# Side-chain swaps in a nanobody against a DUF1737 protein

The starting design is a 125-residue nanobody modelled against a DUF1737 domain-containing protein from Liquorilactobacillus.

Target sequence: MENIIFTLEFDSDQSNETTNEYLAKGWQLLHVGQKSYIDSSGNLLCNTSYVIGATQQVYDAWKKEQLQLRQTALRVKDFVISNDNGNF

Starting design: QVQLQESGGGLVQAGGSLRLSCTTSGFTDSIIILSWFRQAPGEEREFVGAIGKSGGRTDYADSVKGRFTISRDNAKNTFYLQMNSLKTEDTAVYYCAAIARLGSRLTLPNLVLYWGQGTQVTVSS

Co-folded model of the target and the binder:
């Protein structure tokens, strides 16, 4: 495996299409699987899960873009930015 | 995937008005913010303004406040940039952009930025 230093996981209804976009930018597909969860009504739901990885170079380019879009999102203030995985 | 197409660019005299349109297609339900940027020759791409998909809040760069207005028509999957009192320094390629949420969280890295191809606006004196 190449020098993967960062991973992302996509498990929503649009995960295949999103994964393809990242692959085109140099991310690598590491795993395809299934995730199950129970919604607030008690229903069992399943989604396909994609795990992709980035080398340092791919990650650095992506991180720069993500910081720019975070600044744009904060200016508008029309959505809540959760601090689940890091600081905002 | 989200796709964006700008239209409405052109040549306009200073003091005039122009309205740009951006049509969104593809997985538009994931979009949370719609935005306009511009790039003059030899300069970096500059934020112009944005509108939230929910709630309808807007924000604008100081250089365009009071002159530019963003609005949306969700039934047509289209949003607009109304540019009034145009100045020669407003000359640029204008890009629409969409910020989409991947999954259920609104934190990095769950946000993706999509770009249109751009439309030229030229303001002559």
């Amino acid at each position: 495996m190449e020098n993967i230093i960062f991973t992302l996981e996509f498990d929503s209804d649009q995960s295949n299409e999103t994964t393809n976009e990242y692959l085109a930018k140099g991310w690598q597909l590491l795993h395809v699987g299934q995730k199950s969860y129970i919604d607030s009504s008690g229903n069992l739901l399943c989604n396909t899960s994609y795990v992709i990885g980035a080398t340092q170079q791919v990650y650095d380019a992506w991180k720069k873009e993500q910081l720019q879009l975070r600044q744009t999102a904060l200016r508008v203030k029309d959505f809540v930015i959760s601090n689940d995985n890091g600081n905002f | 995937q989200v796709q964006l197409q700008e239209s409405g660019g052109g040549l306009v005299q200073a003091g005039g008005s122009l309205r740009l349109s951006c049509t969104t297609s593809g997985f538009t339900d994931s979009i949370i913010i719609l935005s306009w940027f511009r790039q003059a020759p030899g300069e970096e791409r500059e934020f112009v303004g944005a509108i939230g998909k929910s709630g309808g809040r807007t924000d604008y760069a100081d250089s365009v406040k009071g002159r530019f207005t963003i609005s949306r028509d969700n039934a047509k999957n289209t949003f607009y940039l109304q540019m009034n009192s145009l100045k020669t320094e407003d000359t640029a390629v204008y890009y629409c952009a969409a910020i989409a949420r991947l999954g259920s969280r609104l934190t990095l890295p769950n946000l993706v930025l999509y770009w249109g191809q751009g439309t030229q606006v030229t303001v002559s004196s």

Every structure and every effect on binding described here is computed, not measured. Numbering is sequential along each chain and follows no antibody scheme. Target residues are always identified as such; all others are the binder's.

The CDR3 loop rests Ile99, Leu111 and Leu113 against target Leu69, which lies in a helix. Ile32 and Ile33 of CDR1 join Leu106 around target Phe79. In CDR2, Arg57 and Asp59 form salt bridges with target Asp78 and Arg75, respectively, while Tyr114 of CDR3 hydrogen-bonds to target Glu21. Each candidate adds two swaps to the best design so far, so its outcome belongs to the pair.

1. The variant with Gly56 to Tyr and Leu106 to Arg is expected to bind less tightly than the starting design. Gly56 had grazed target Asp78, and Leu106 had rested on target Phe79. No reliable pose emerges, though putting a charge in place of a hydrophobic contact is a plausible cost. The starting design stays.

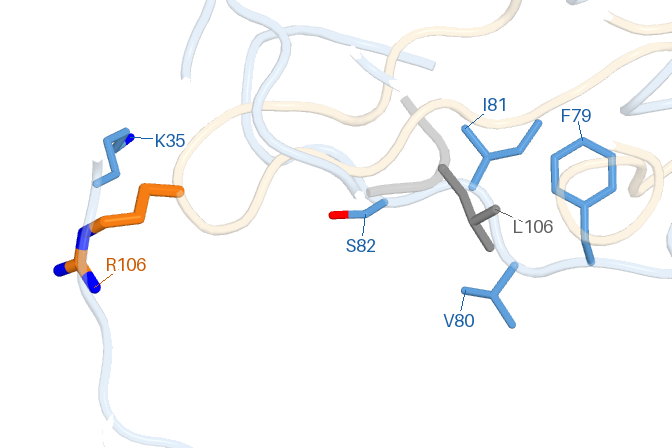
Leu106 to Arg, overlaid on the earlier pose near target Phe79 and Ile81, with the old side chain gray, the new one orange and target residues blue. Each close-up shows one of several predicted models, with close polar atoms joined by dashes; the text counts only contacts that most of the models share.

2. In the model, Asp59 to Glu with Thr107 to Leu appears to compromise binding. Asp59 had paired with target Arg75, while Thr107 only brushed target Asn85. The variant cannot be placed confidently, so a poorer fit for the longer acid is only a guess. Neither swap is kept.

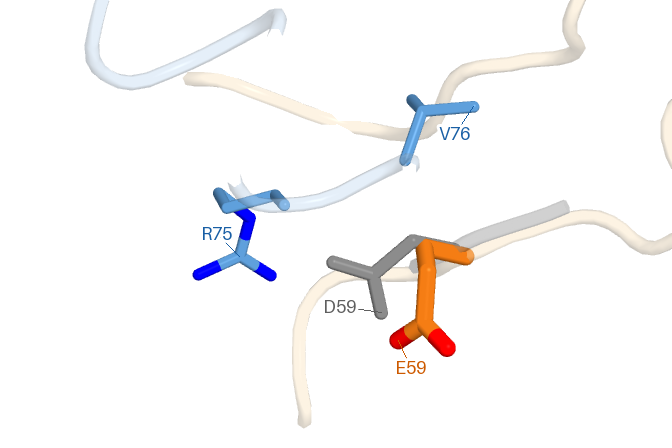
Asp59 to Glu, overlaid on the earlier pose beside target Arg75 and Val76.

3. If Ala50 to Ile and Leu111 to Asp are applied, binding is predicted to go down. Ala50 had lightly touched target Thr72 and Val76, and Leu111 had covered target Leu69. The new pose is uncertain, but a carboxylate would probably sit poorly against that leucine. The pair is dropped.

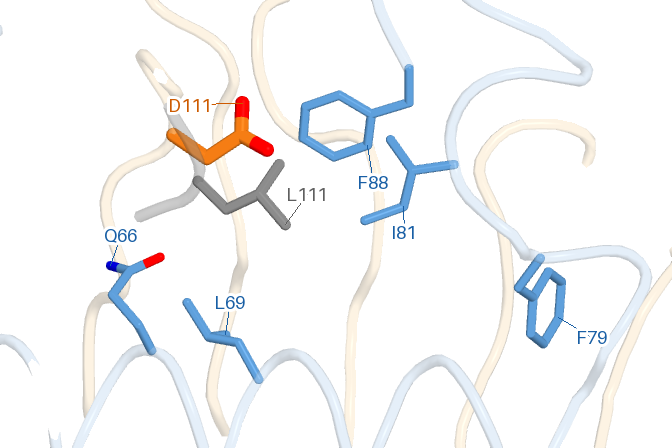
Leu111 to Asp, with target Gln66, Leu69 and Ile81.

4. Predicted binding with Leu108 to Phe and Pro109 to Lys improves greatly. Position 108 moves from target Gln66 and Phe88 to target Arg70 and Ile81. Where proline touched target Leu8, lysine forms a salt bridge with target Asp84, hydrogen-bonds to target Asn85 and the Glu9 backbone, and lies along target Phe10. Its own backbone bonds to target Tyr22. The broad ring and the long, charged chain may both contribute, and both are carried forward.

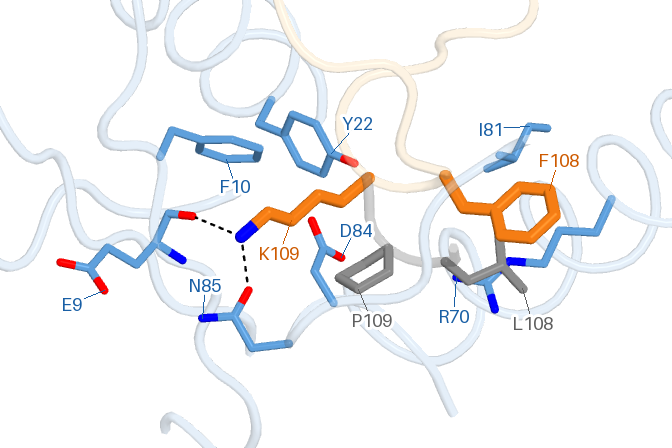
Leu108 to Phe and Pro109 to Lys among target Glu9, Phe10, Arg70, Ile81 and Asp84.

5. Next come Thr107 to Ser and Phe108 to Leu. This candidate is predicted to bind more weakly than the best design so far. Serine gives up threonine's contacts with target Ser82 and Asp84, and leucine keeps target Arg70 but loses target Ile81. New hydrogen bonds to target Asp13 and Gln14 apparently do not repay the lost packing. Both swaps are discarded.

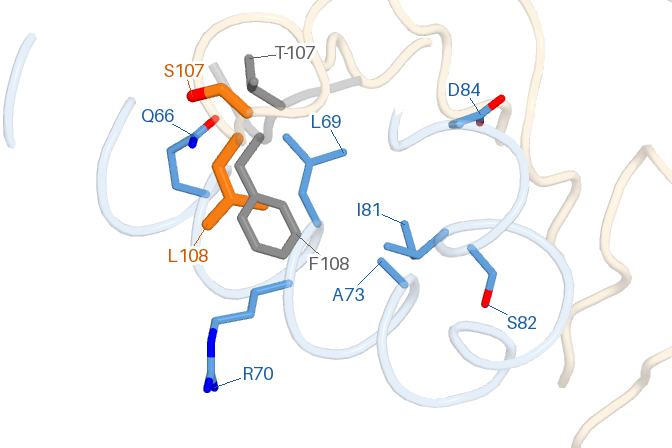
Thr107 to Ser and Phe108 to Leu near target Arg70, Ile81, Ser82 and Asp84.

6. The variant with Ile99 to Val and Ser104 to Tyr should, by prediction, bind less tightly and is set aside. Tyrosine turns a glancing contact with target Asp13 into packing, but valine scarcely reaches target Leu69 and Thr72, where isoleucine had rested. Position 99 may need that extra carbon.

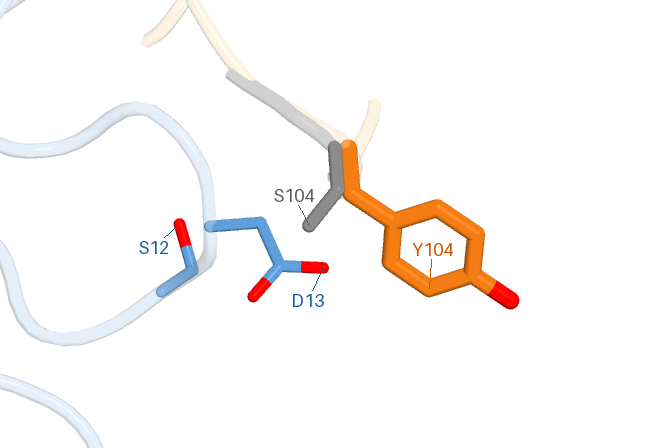
Ser104 to Tyr beside target Ser12 and Asp13.

7. As computed, Leu111 to Met with Val112 to Ile appears to boost binding. Methionine keeps target Leu69 and also reaches target Ile81. Isoleucine settles against target Glu21 and Tyr22, whereas valine hardly met the target. Gly103 and Ser104 gain hydrogen bonds to target Gln14 and Asp13, although Thr107 loses its bond to target Asp84. Longer nonpolar chains seem to fill spare room, and both are kept.

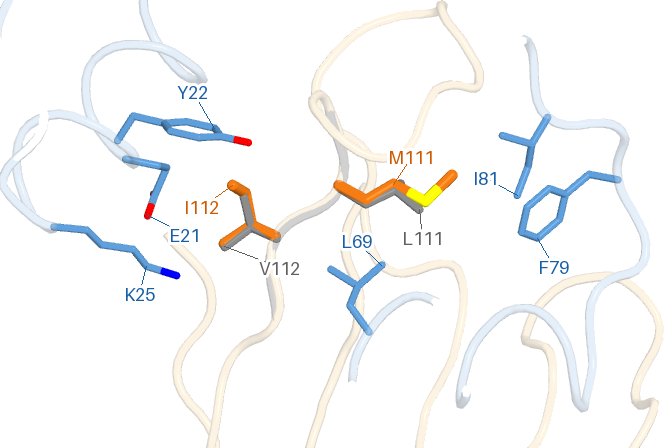
Leu111 to Met and Val112 to Ile with target Glu21, Tyr22, Leu69 and Ile81.

8. If Leu102 to His and Asn110 to Phe are applied, predicted binding falls steeply. Leu102 had leaned on target Thr18, and Asn110 had skimmed target Phe10, Ser12 and Thr18. The rings might crowd this area, but there is no trustworthy pose to show it. Neither is retained.

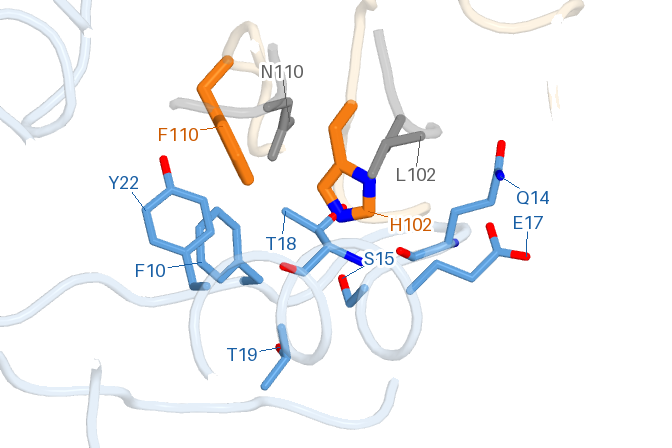
Leu102 to His and Asn110 to Phe, overlaid on the earlier pose near target Phe10 and Thr18.

9. Modelled binding with Leu102 to Arg and Met111 to Thr worsens sharply. Arginine trades packing on target Thr18 for a salt bridge with target Glu21. Threonine holds target Leu69 but loses target Ile81, and Arg105 loses a salt bridge with target Asp11. A new charge pair apparently cannot offset these losses, and the candidate is dropped.

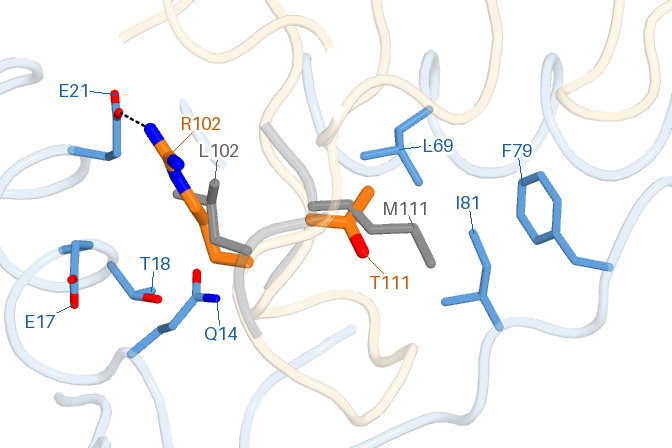
Leu102 to Arg and Met111 to Thr with target Thr18, Glu21, Leu69 and Ile81.

10. Ser54 to Thr is evaluated with Phe108 to Ala. This candidate is predicted to bind far more weakly and is rejected. In CDR2, Ser54 had only a faint contact with target Asp78 to lose. Phe108 had nestled among target Leu69, Arg70, Leu74 and Ile81, while alanine meets only target Phe88. Removing the ring is the likelier cause.

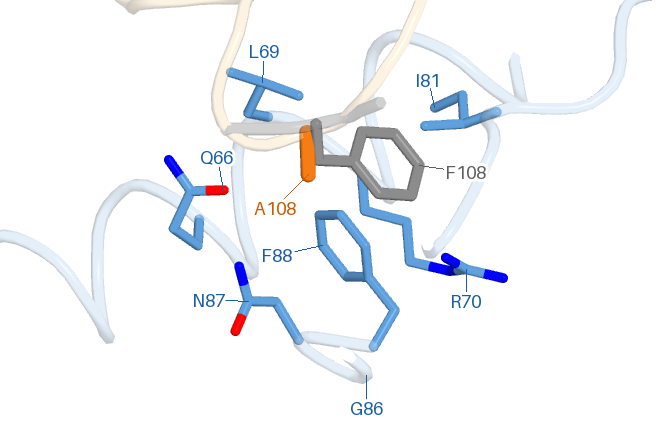
Phe108 to Ala with target Leu69, Arg70, Ile81 and Phe88.

11. The variant with Asp59 to Glu and Leu113 to His is expected to bind less tightly. Glutamate still touches target Arg75 but loses the salt bridge, suggesting that length matters as well as charge. Histidine stays on target Leu69, leaves target Gln68 and hydrogen-bonds to target Glu65. Neither swap goes forward.

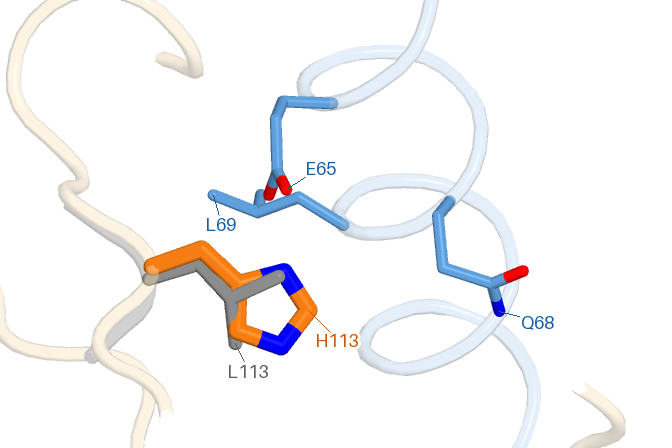
Leu113 to His beside target Glu65, Gln68 and Leu69.

12. In the calculation, Arg105 to Asn with Lys109 to His appears to be neutral. Asparagine forfeits the salt bridge with target Asp11. Histidine gives up lysine's contacts with target Glu9, Phe10 and Asp84, but packs against target Leu8 and Trp62 and hydrogen-bonds to target Arg70 and Asn85. Gains and losses may cancel, and the best design so far is unchanged.

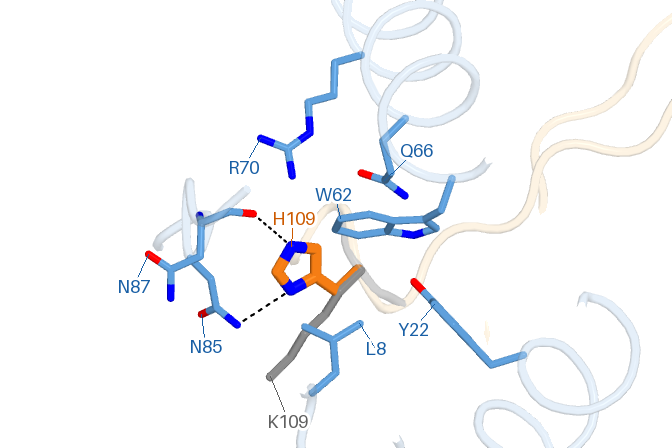
Lys109 to His among target Leu8, Trp62, Arg70 and Asn85.

13. If Ile32 to Val and Leu113 to Tyr are applied, binding is predicted to drop a long way. The shorter valine loses target Phe79. Tyrosine keeps target Leu69 but exchanges target Gln68 for Glu65, and the nanobody shifts, breaking Leu106's backbone bond with target Ser82. Either change in size could disturb the fit, and both are discarded.

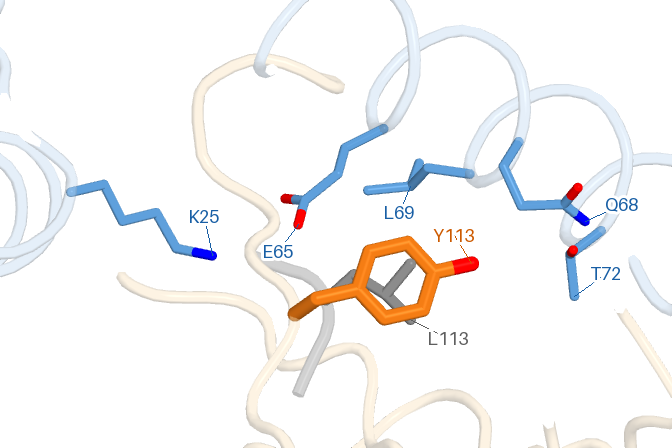
Leu113 to Tyr near target Lys25, Glu65, Gln68 and Leu69.

14. Computed binding with Ser35 to Arg and Tyr114 to Lys worsens greatly. Ser35 in CDR1 had just reached target Thr72, while Tyr114 both packed against and hydrogen-bonded to target Glu21. Lysine might seem a natural partner for that acid, but no dependable pose supports the idea or explains the result. The pair is dropped.

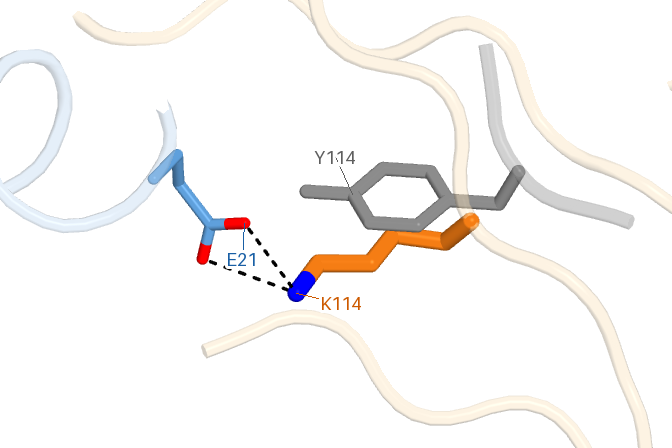
Tyr114 to Lys beside target Glu21.

15. Ser104 to Pro is evaluated with Lys109 to Ala. This candidate is predicted to bind more weakly and is not kept. Proline, lacking both a hydroxyl and a backbone NH, touches target Ser12 and Asp13 without serine's hydrogen bonds. Alanine retains target Phe10 and Tyr22 but loses target Glu9, Asp84 and Gly86. Lost polar contacts at either site could be responsible.

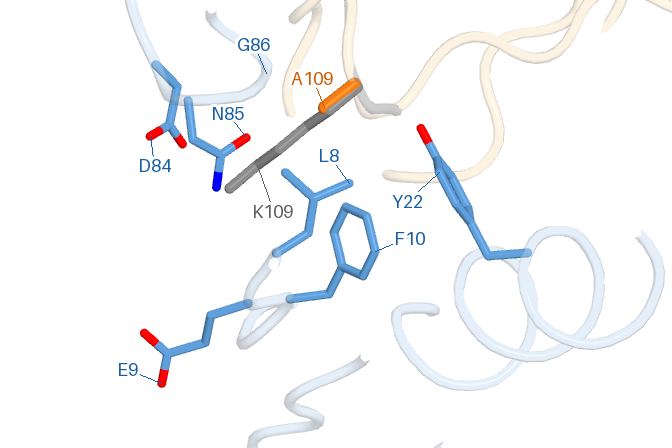
Lys109 to Ala with target Glu9, Phe10, Tyr22 and Asp84.

16. The variant with Phe108 to Leu and Lys109 to Pro is expected to bind much less tightly. Back at their starting identities, position 108 has no lasting contact and position 109 only grazes target Trp62 and Gln66. This stretch of CDR3 seems to lose its hold around target Ile81 and Asp84, so Phe108 and Lys109 stay.

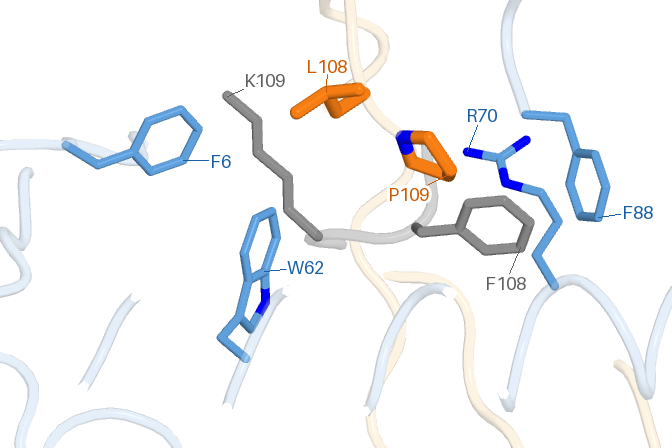
Phe108 to Leu and Lys109 to Pro near target Trp62, Arg70 and Phe88, with the old binder overlaid on the new pose.

17. In the model, Phe108 to Asp with Leu113 to Arg appears to compromise binding severely. Aspartate makes no stable contact, probably because the ring's largely hydrophobic site suits a small acid poorly. Arginine keeps target Leu69 but loses target Gln68, and the pose moves. Both swaps are rejected.

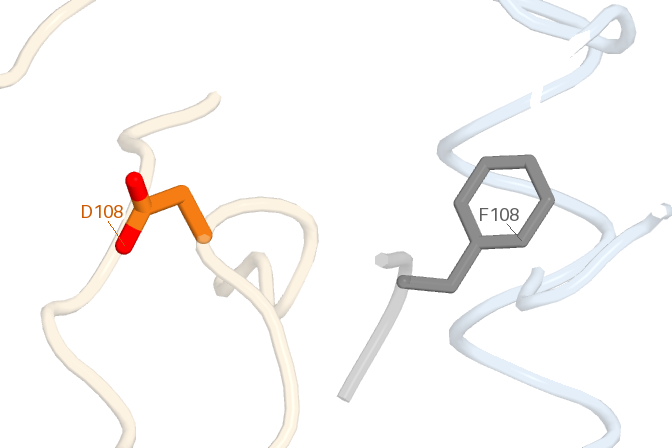
Phe108 to Asp, with the old binder overlaid on the new pose and no target residue near enough to draw.

18. If Phe27 to Met and Arg101 to Ala are applied, predicted binding goes up. In CDR1, methionine rests on target Glu21, whereas phenylalanine only brushed target Glu17. Position 101 has no steady contact before or after. Elsewhere, Leu102 gains target Glu17, and Thr107 and Phe108 gain target Asn85, although Arg105 and Tyr114 each lose some packing. CDR3 may settle differently, but the contacts leave the cause open. Both swaps are kept.

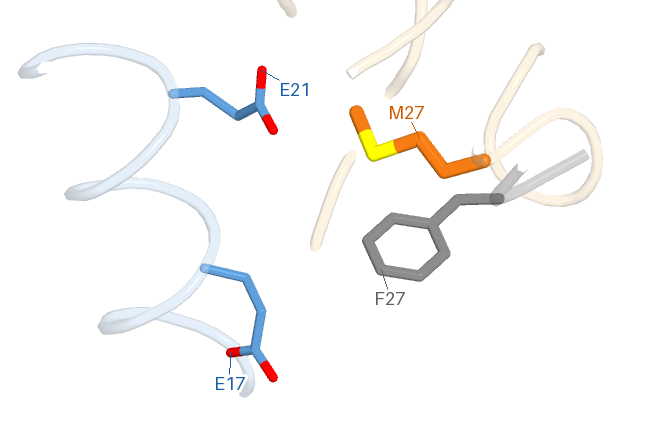
Phe27 to Met beside target Glu17 and Glu21.

19. Predicted binding with Ile33 to Leu and Lys109 to Pro worsens. Leucine gains target Thr72 but leaves target Phe79. Proline still touches target Phe10 and Asp84, yet loses the salt bridge and the hydrogen bonds to target Glu9 and Asn85. Packing alone seems a poor substitute, and neither swap is adopted.

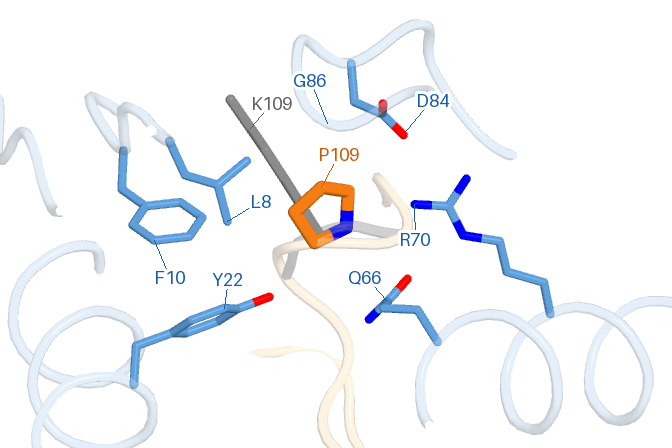
Lys109 to Pro with target Leu8, Phe10, Tyr22 and Asp84.

The best design overall is candidate 18, which carries Phe27 to Met, Arg101 to Ala, Leu108 to Phe, Pro109 to Lys, Leu111 to Met and Val112 to Ile. Its interface is modelled with confidence, and its predicted binding is far better than the starting design's.

Final design: QVQLQESGGGLVQAGGSLRLSCTTSGMTDSIIILSWFRQAPGEEREFVGAIGKSGGRTDYADSVKGRFTISRDNAKNTFYLQMNSLKTEDTAVYYCAAIAALGSRLTFKNMILYWGQGTQVTVSS

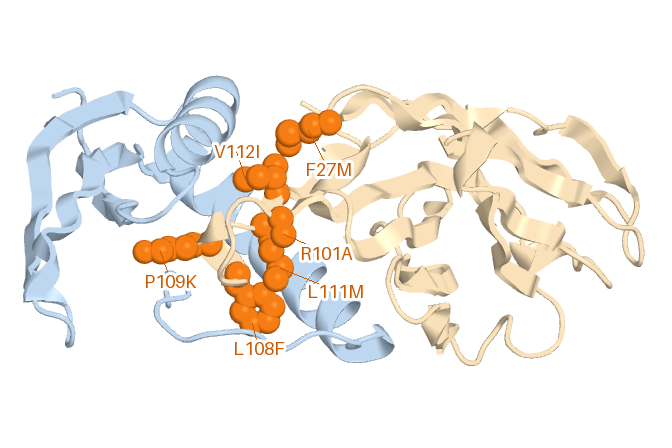
The final complex, with the target pale blue, the binder pale orange and side chains that differ from the start as orange spheres.

Against this target, the predictions favor an interface carried mainly by CDR3. They prefer an aromatic ring at 108, against target Arg70, Leu74 and Ile81, and a hydrogen-bonding side chain at 109 that reaches the target loop around Asp84 and Asn85. Lysine serves there, and histidine may be tolerated. Nonpolar chains of sufficient reach complete the core: Ile99, Met111 and Leu113 around target Leu69, and Ile112 on target Glu21 and Tyr22.

Around that core, the favored design keeps Ile32 and Ile33 on target Phe79, Asp59 paired with target Arg75, Leu102 on target Thr18, Ser104 bonded to target Asp13 and Tyr114 bonded to target Glu21, together with Met27 and Ala101.

The predictions disfavor smaller residues at 108, proline or alanine at 109, short polar chains at 111, glutamate at 59, and bulky polar or charged replacements for Leu102 and Leu113. Because the swaps come in pairs, each preference for a single position remains an inference.